Q: What are the target and the starting binder?

A: The target is a bacterial antibiotic biosynthesis monooxygenase: MFVRIYWGKTYPGSWDAIERSYRGLMAIEAPGLLGRLVTRDTNDPENLFTITFWADRQSVDDWEASRAYAETFAAALKPFIVGAQSVSLCEVKLADMAGLVRVAQARAGERPD

The starting binder is a nanobody: EVQLVESGGGLVQPGGSLRLSCAASGYTSNILTMGWYRQAPGKGREFVAAIFSWGETVYADSVKGRFTISRDNSKNTVYLQMNSLRAEDTAVYYCAAVRYYDDSDHYWGQGTQVTVSS

In silico complex, binder last:
Amino acid sequence: MFVRIYWGKTYPGSWDAIERSYRGLMAIEAPGLLGRLVTRDTNDPENLFTITFWADRQSVDDWEASRAYAETFAAALKPFIVGAQSVSLCEVKLADMAGLVRVAQARAGERPD
Amino acid sequence: EVQLVESGGGLVQPGGSLRLSCAASGYTSNILTMGWYRQAPGKGREFVAAIFSWGETVYADSVKGRFTISRDNSKNTVYLQMNSLRAEDTAVYYCAAVRYYDDSDHYWGQGTQVTVSS
Repeated sequence: MFVRIYWGKTYPGSWDAIERSYRGLMAIEAPGLLGRLVTRDTNDPENLFTITFWADRQSVDDWEASRAYAETFAAALKPFIVGAQSVSLCEVKLADMAGLVRVAQARAGERPD
Repeated sequence: EVQLVESGGGLVQPGGSLRLSCAASGYTSNILTMGWYRQAPGKGREFVAAIFSWGETVYADSVKGRFTISRDNSKNTVYLQMNSLRAEDTAVYYCAAVRYYDDSDHYWGQGTQVTVSS
């Protein structure tokens, strides 16, 4: 399992716009994609992290090379990023996700169809 | 390269209105967004509003319900209608364009001053 961590420095005032742009994209599926988080640093609200979970490395590489990625998720952030940004692709070496799975299952029962 | 020219800034009383215009020229193919950012004295540049190539509009929370962005597709021109202006809206307003498949993050205009004062 792999975790892709994107960090970007955002313009002040952009968070409502970022959430609106991403809300329509959160349902987009990609082969091997297991989940998405869009997060804001509690210590510096101009730090945005998007975190994606992937079954294998090949799925990440295929997604990043796709025109669909370039025209959807990459495009959704570009207006709001000052310029500083980075990507880390991490292999999961150790995991304990039992609590996260319980919370996610409870929230899935609350989502509308 | 994309060139952007803003116009429509000025002095206005609190509660008043202004309409900003931004005309894009040069290499305007593959524009993803055009939008407005502003910078008050002594502060960093902040996001105000943008319009995507597919027509979706997005706004900073501080301007929702007061400002409206629109676009004339035939002229590569965007507008910012600013209503119910407040002293806090005083800034230099910059037009920006973002293109698909471009190394530059933003192409910037030179800015137009908006001053809200009694």

Residues are numbered sequentially along each chain, not by an antibody scheme. Every structure and every effect on binding here comes from computation rather than experiment.

Q: Where does the nanobody sit?

A: On a mostly helical surface of the target, made up of one stretch from Y11 to S21 and another from A70 to I81. The nanobody's framework covers the target's Y11 to A17, CDR2 reaches R20 and F80, and CDR1 and CDR3 lie along the second stretch.

Q: How would Y100->W, in the nanobody's CDR3, change the interaction with the target?

A: It is predicted to strengthen it. Tyrosine rests against the target's E71, and tryptophan keeps that contact while also reaching A75. A more hydrophobic side chain may suit this helix face, even though the binder's T57 loses its backbone hydrogen bond to target R20. This candidate becomes the current lead.

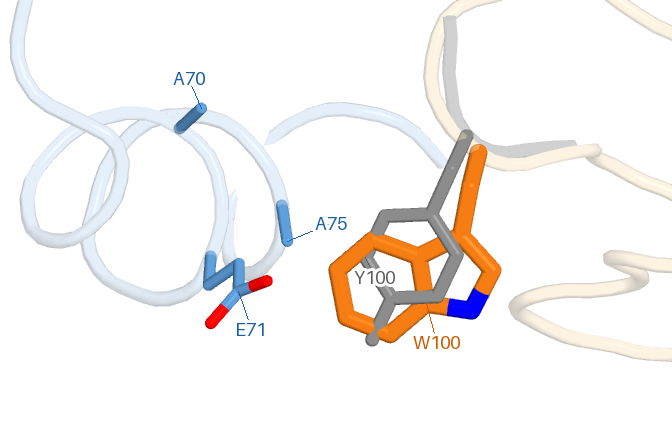
Y100->W beside target A70, E71 and A75, with the old side chain in gray, the new one in orange and target residues in blue. Throughout, dashed lines are the polar contacts of just the one model drawn; the description keeps to bonds found in a majority of the models.

Q: What does Y59->I, in CDR2, do to affinity?

A: It lowers predicted affinity. Tyrosine only grazes the target's D16 and A17, and isoleucine makes no lasting contact. So small a change in contacts explains little.

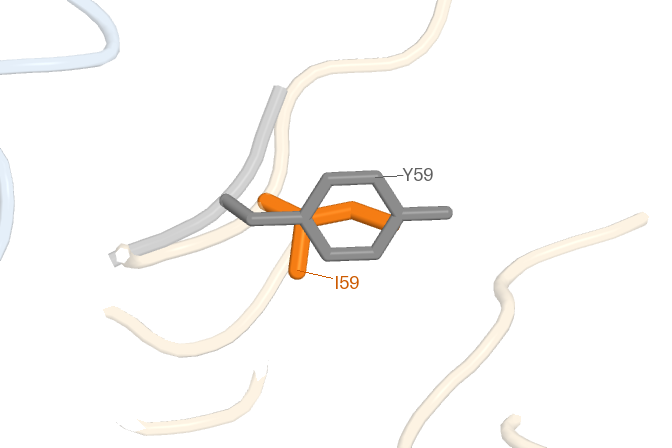
Y59->I, with no target residue near enough to draw.

Q: Could Y101->W, in CDR3, weaken the interaction?

A: Yes, it is predicted to. In the current lead, Y101 hydrogen-bonds to the target's E71, whereas tryptophan merely brushes A70 and E71. The tyrosine hydroxyl, a good donor for a carboxylate, is probably what is missed.

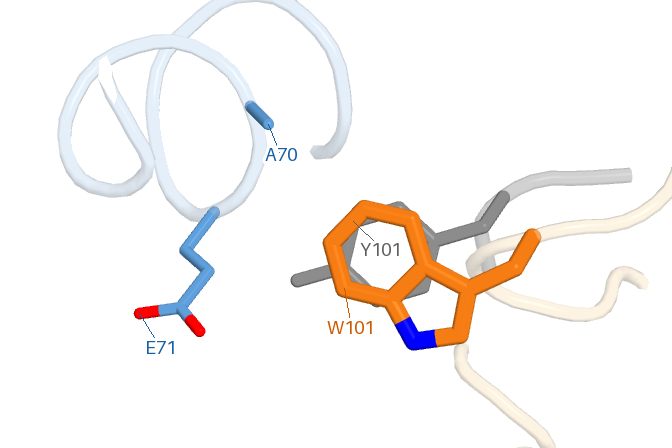
Y101->W beside target A70 and E71.

Q: How would F52->Y, in CDR2, change the interaction?

A: It would weaken it greatly, by prediction. Phenylalanine lies against the target's P79 and F80. Tyrosine keeps P79 and hydrogen-bonds to the backbone of A76, but loses F80. This nonpolar patch seems to accommodate a polar group poorly, even one that finds a partner.

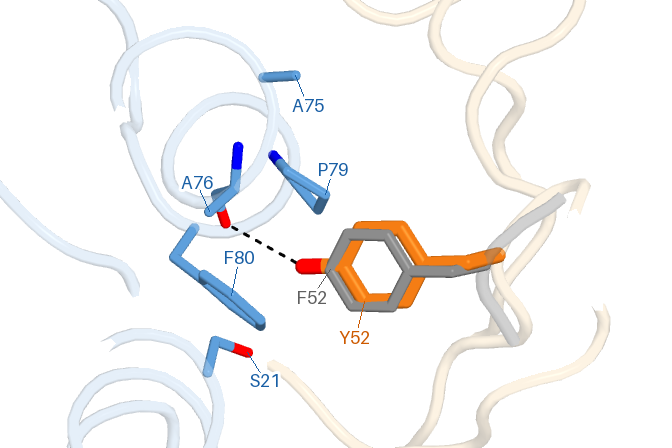
F52->Y among target S21, A75, A76, P79 and F80.

Q: What does Y59->T do to affinity?

A: Predicted affinity falls. Like isoleucine, threonine gives up the faint contact with target D16 and A17. Both are smaller and beta-branched, so tyrosine may help support the binder's own structure here.

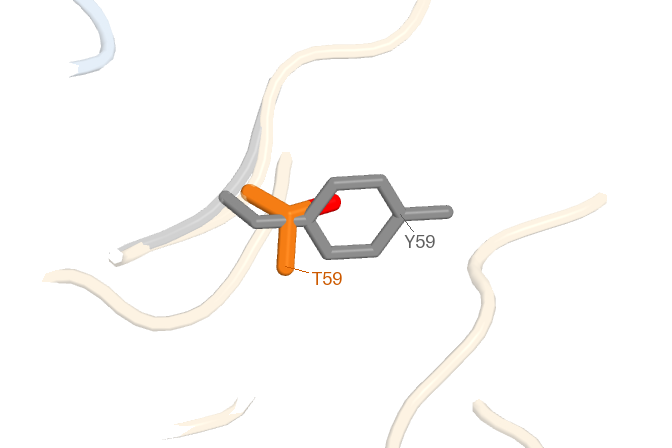
Y59->T, with no target residue close enough to show.

Q: Could L32->F/E56->Q, in CDR1 and CDR2, weaken the interaction?

A: Yes, the pair likely weakens it. Leucine touches the target's A75 and K78, while phenylalanine touches A75 and P79. Glutamine hydrogen-bonds to the backbone of target R20, a residue the glutamate only skims in the current lead. The binder's R99 also loses its backbone hydrogen bond to target K78. The larger ring may disturb the fit there, but neither mutation can be blamed alone.

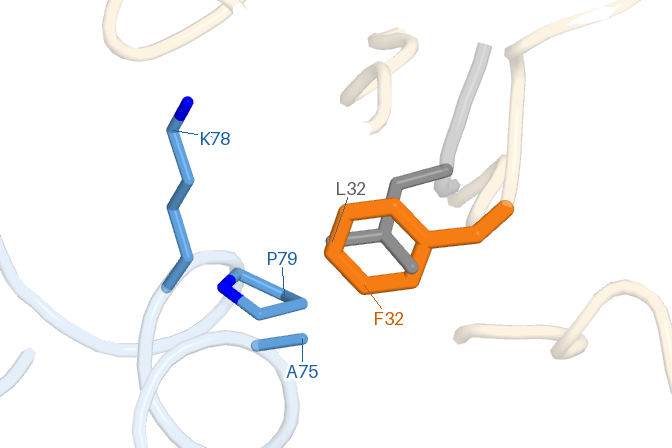
L32->F beside target A75, K78 and P79.

Q: How would S104->N, in CDR3, change the interaction?

A: It likely wouldn't change it. Serine and asparagine both sit at the fringe, hardly reaching the target's K78. The current lead keeps serine.

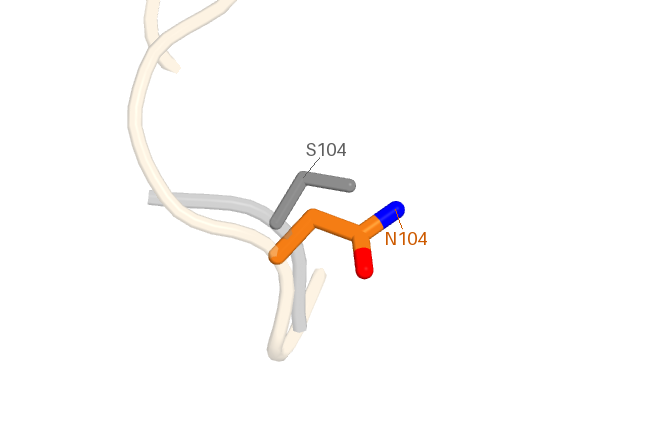
S104->N, with no target residue within drawing range.

Q: What does L32->F/E56->K do to affinity?

A: It lowers predicted affinity sharply. Phenylalanine again trades target K78 for P79, and the bond from binder R99 to K78 again goes. Lysine lies along target R20 and hydrogen-bonds to its backbone, but the binder's F47 loses target G13 and its H106 loses target Y11. Only position 56 differs from the glutamine pair, so a positive charge against R20 plausibly accounts for the steeper drop.

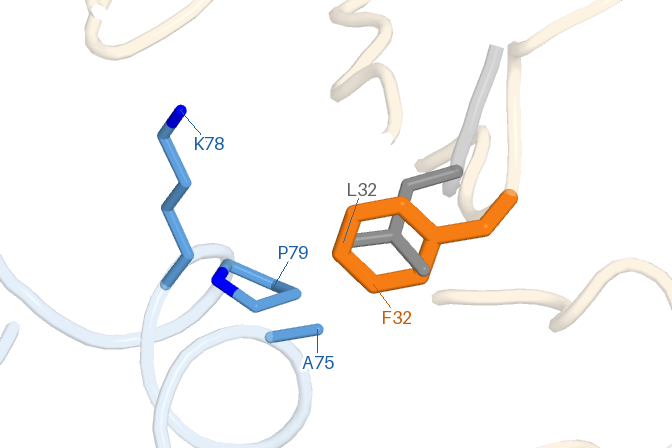
L32->F, from the pair with E56->K, beside target A75, K78 and P79.

Q: Could T33->L, in CDR1, weaken the interaction?

A: Yes, it is expected to. Both side chains rest on the target's P79. The binder's Y101 gains a hydrogen bond to target R67, but its V58 loses target F80, which suggests that the bulkier leucine shifts the surrounding fit.

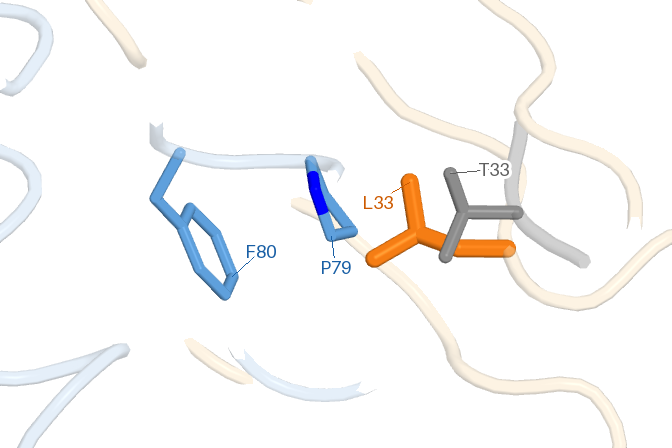
T33->L beside target P79 and F80.

Q: How would Y101->F change the interaction?

A: The prediction is that it would weaken it. Phenylalanine lacks only the hydroxyl, and it loses the hydrogen bond to target E71, leaving a glancing contact with A70. Together with the tryptophan result, this points to that bond as the reason tyrosine is favored.

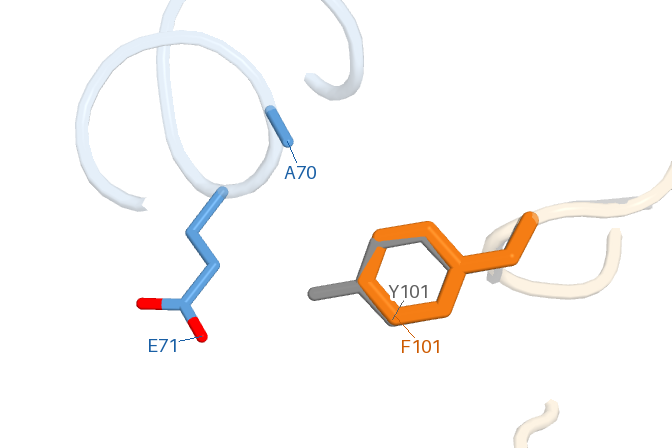
Y101->F beside target A70 and E71.

Q: What does F52->D do to affinity?

A: It cuts predicted affinity drastically. The variant cannot be placed reliably on the target, so its contacts are unknown. Aspartate removes the ring that covers target P79 and F80, and burying a charge there would probably be costly.

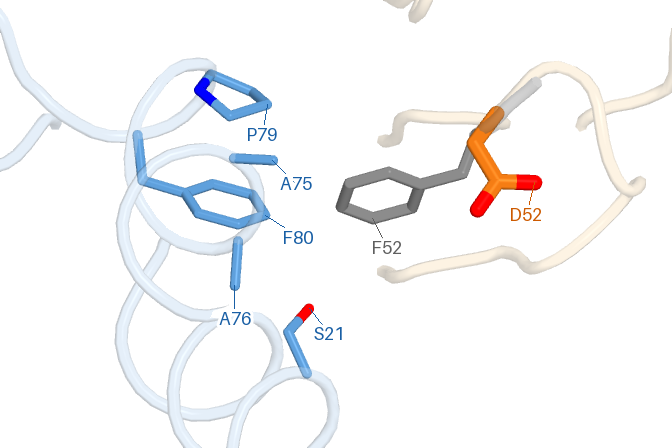
F52->D, overlaid on the earlier design's pose, among target S21, A75, A76, P79 and F80.

Q: Could H106->W, in CDR3, weaken the interaction?

A: Yes, and severely, according to the prediction. Histidine fits against the target's Y11 and P79 and hydrogen-bonds to the P79 backbone. With tryptophan, no trustworthy binding arrangement emerges. It may be too large to fit and make that bond.

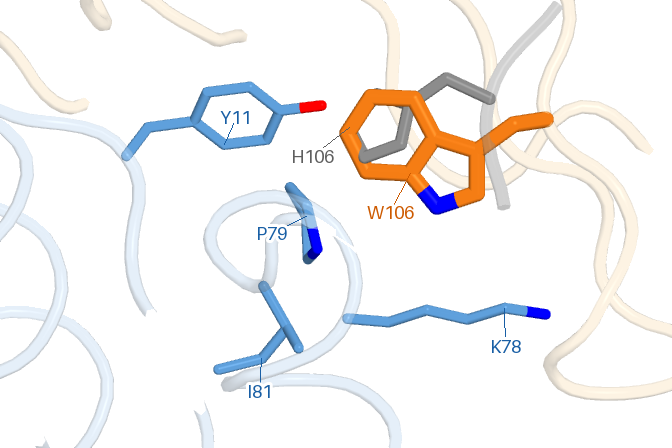
H106->W, overlaid on the earlier design's pose, near target Y11, K78, P79 and I81.

Q: How would H106->V change the interaction?

A: It is predicted to weaken it greatly, again leaving the placement uncertain. Valine is smaller, but its side chain cannot hydrogen-bond to target P79. Histidine's combination of a compact ring and a polar nitrogen seems to matter.

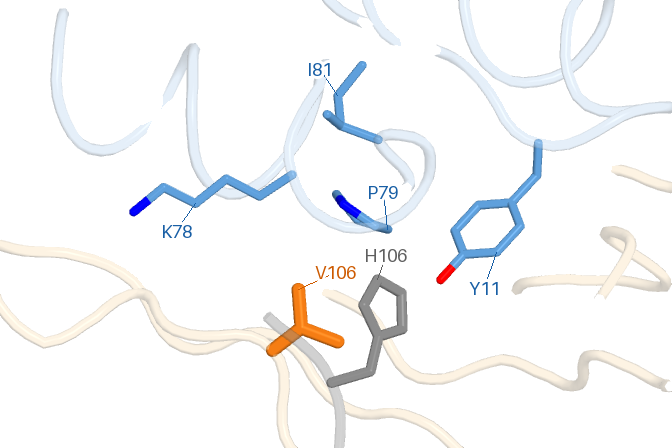
H106->V near target Y11, K78, P79 and I81.

Q: What does T57->D/S104->R, in CDR2 and CDR3, do to affinity?

A: Nothing meaningful; predicted affinity holds steady. Position 57 still only brushes target R20, and position 104 target K78. Neither new charge forms a salt bridge, and the current lead is unchanged.

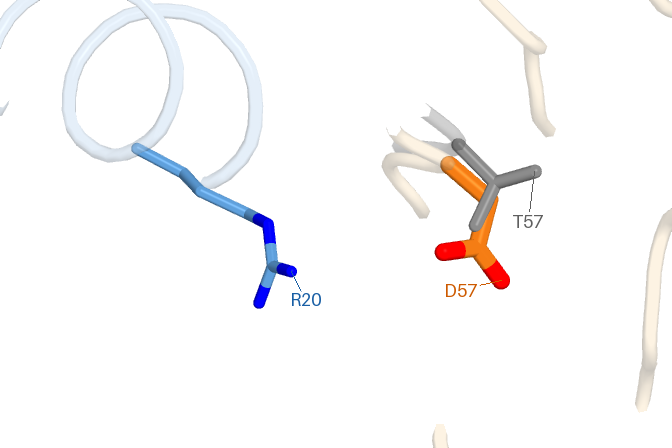
T57->D beside target R20.

Q: Could W100->L weaken the interaction?

A: Unlikely; it should stay similar. Leucine keeps target E71 and loses A75, while the binder's T57 regains its backbone hydrogen bond to target R20. Hydrophobic character may therefore matter more here than reaching A75. Tryptophan stays in the current lead.

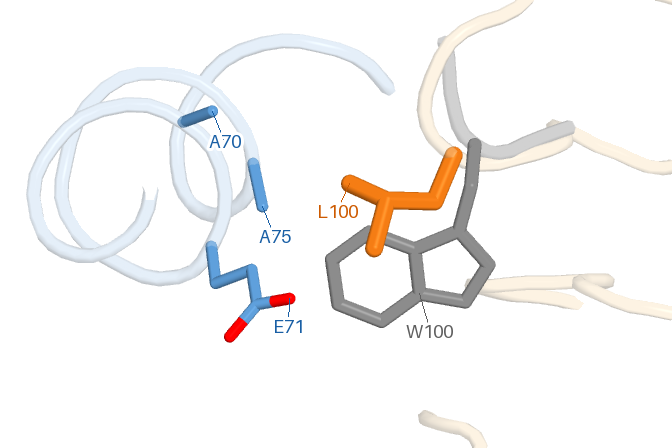
W100->L beside target A70, E71 and A75.

Q: How would T57->R/S104->D change the interaction?

A: It is predicted to strengthen it. Residue 57 goes from skimming target R20 to hydrogen-bonding with it, while D104 loses serine's faint contact with target K78. The new bond uses the binder's backbone, so it does not show a need for arginine, and the credit cannot be divided between the mutations. Both join the current lead.

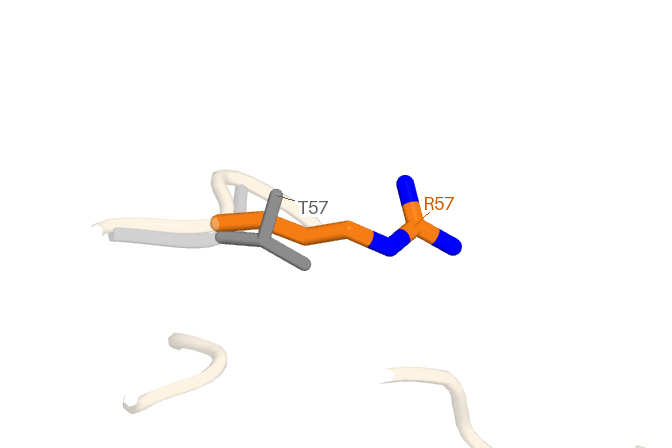
T57->R, with no target residue near enough to draw.

Q: What does E56->L do to affinity?

A: It raises predicted affinity. In the current lead, glutamate now forms a salt bridge with target R20. Leucine replaces that with packing against R20 and S21. Exposed salt bridges often contribute little because water competes for both charges, so covering the arginine's hydrocarbon stem may be worth more. This candidate becomes the current lead.

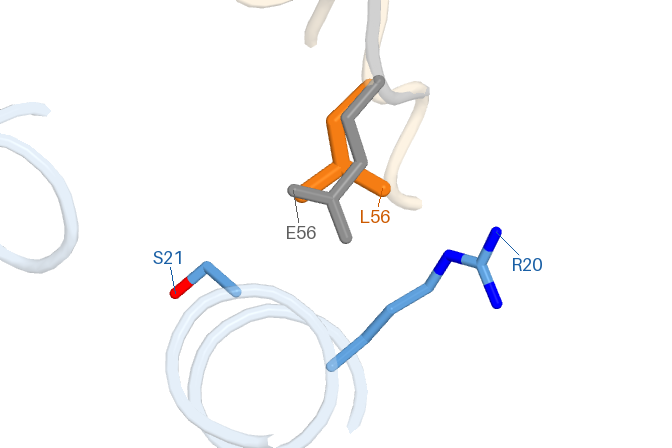
E56->L beside target R20 and S21.

Q: Could S29->F, in CDR1, weaken the interaction?

A: Yes, it likely weakens it a great deal. Neither residue makes lasting contact with the target, yet the binder's L32 loses target A75 and K78, and its T33 loses P79. The binder's W54 moves onto target A75 and A76 instead. The bulky ring probably reshapes CDR1.

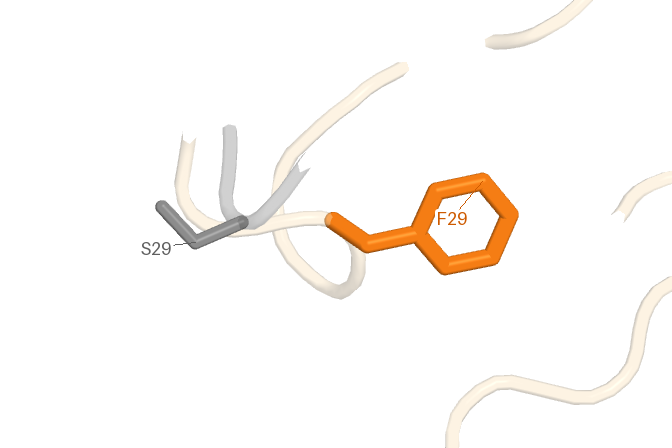
S29->F, with no target residue close enough to show.

Q: Which design comes out best overall?

A: The one carrying E56->L/T57->R/Y100->W/S104->D. Its predicted binding is far better than the starting nanobody's, and its interface is modelled with confidence: EVQLVESGGGLVQPGGSLRLSCAASGYTSNILTMGWYRQAPGKGREFVAAIFSWGLRVYADSVKGRFTISRDNSKNTVYLQMNSLRAEDTAVYYCAAVRWYDDDDHYWGQGTQVTVSS

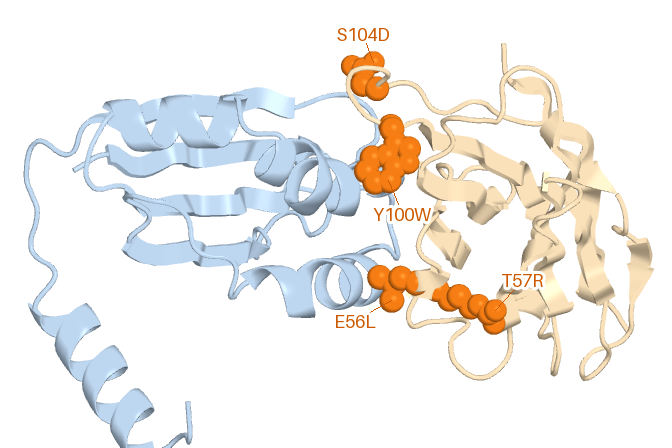
The final complex, with the target in pale blue, the binder in pale orange and the side chains that differ from the start as orange spheres.

Q: What does this target want from a binder?

A: The predictions favor close packing around its P79 and F80. On the binder, that means a nonpolar ring at F52, histidine at 106 to bond with the target's P79 backbone, and a small residue at T33. The framework's Y37, F47 and W108 extend the interface over target Y11 to A17, though their importance is untested.

Farther out, they favor tyrosine at 101 for its bond to target E71, a hydrophobic tryptophan or leucine at 100, and leucine at 56 against target R20 and S21. R57 and D104 are supported only as a pair.

They argue against polar groups at 52, replacing H106 with a bulkier or purely nonpolar residue, and swapping Y59 for a small branched one. Extra bulk in CDR1 is also disfavored, even where it does not touch the target, and so, probably, is a positive charge at 56.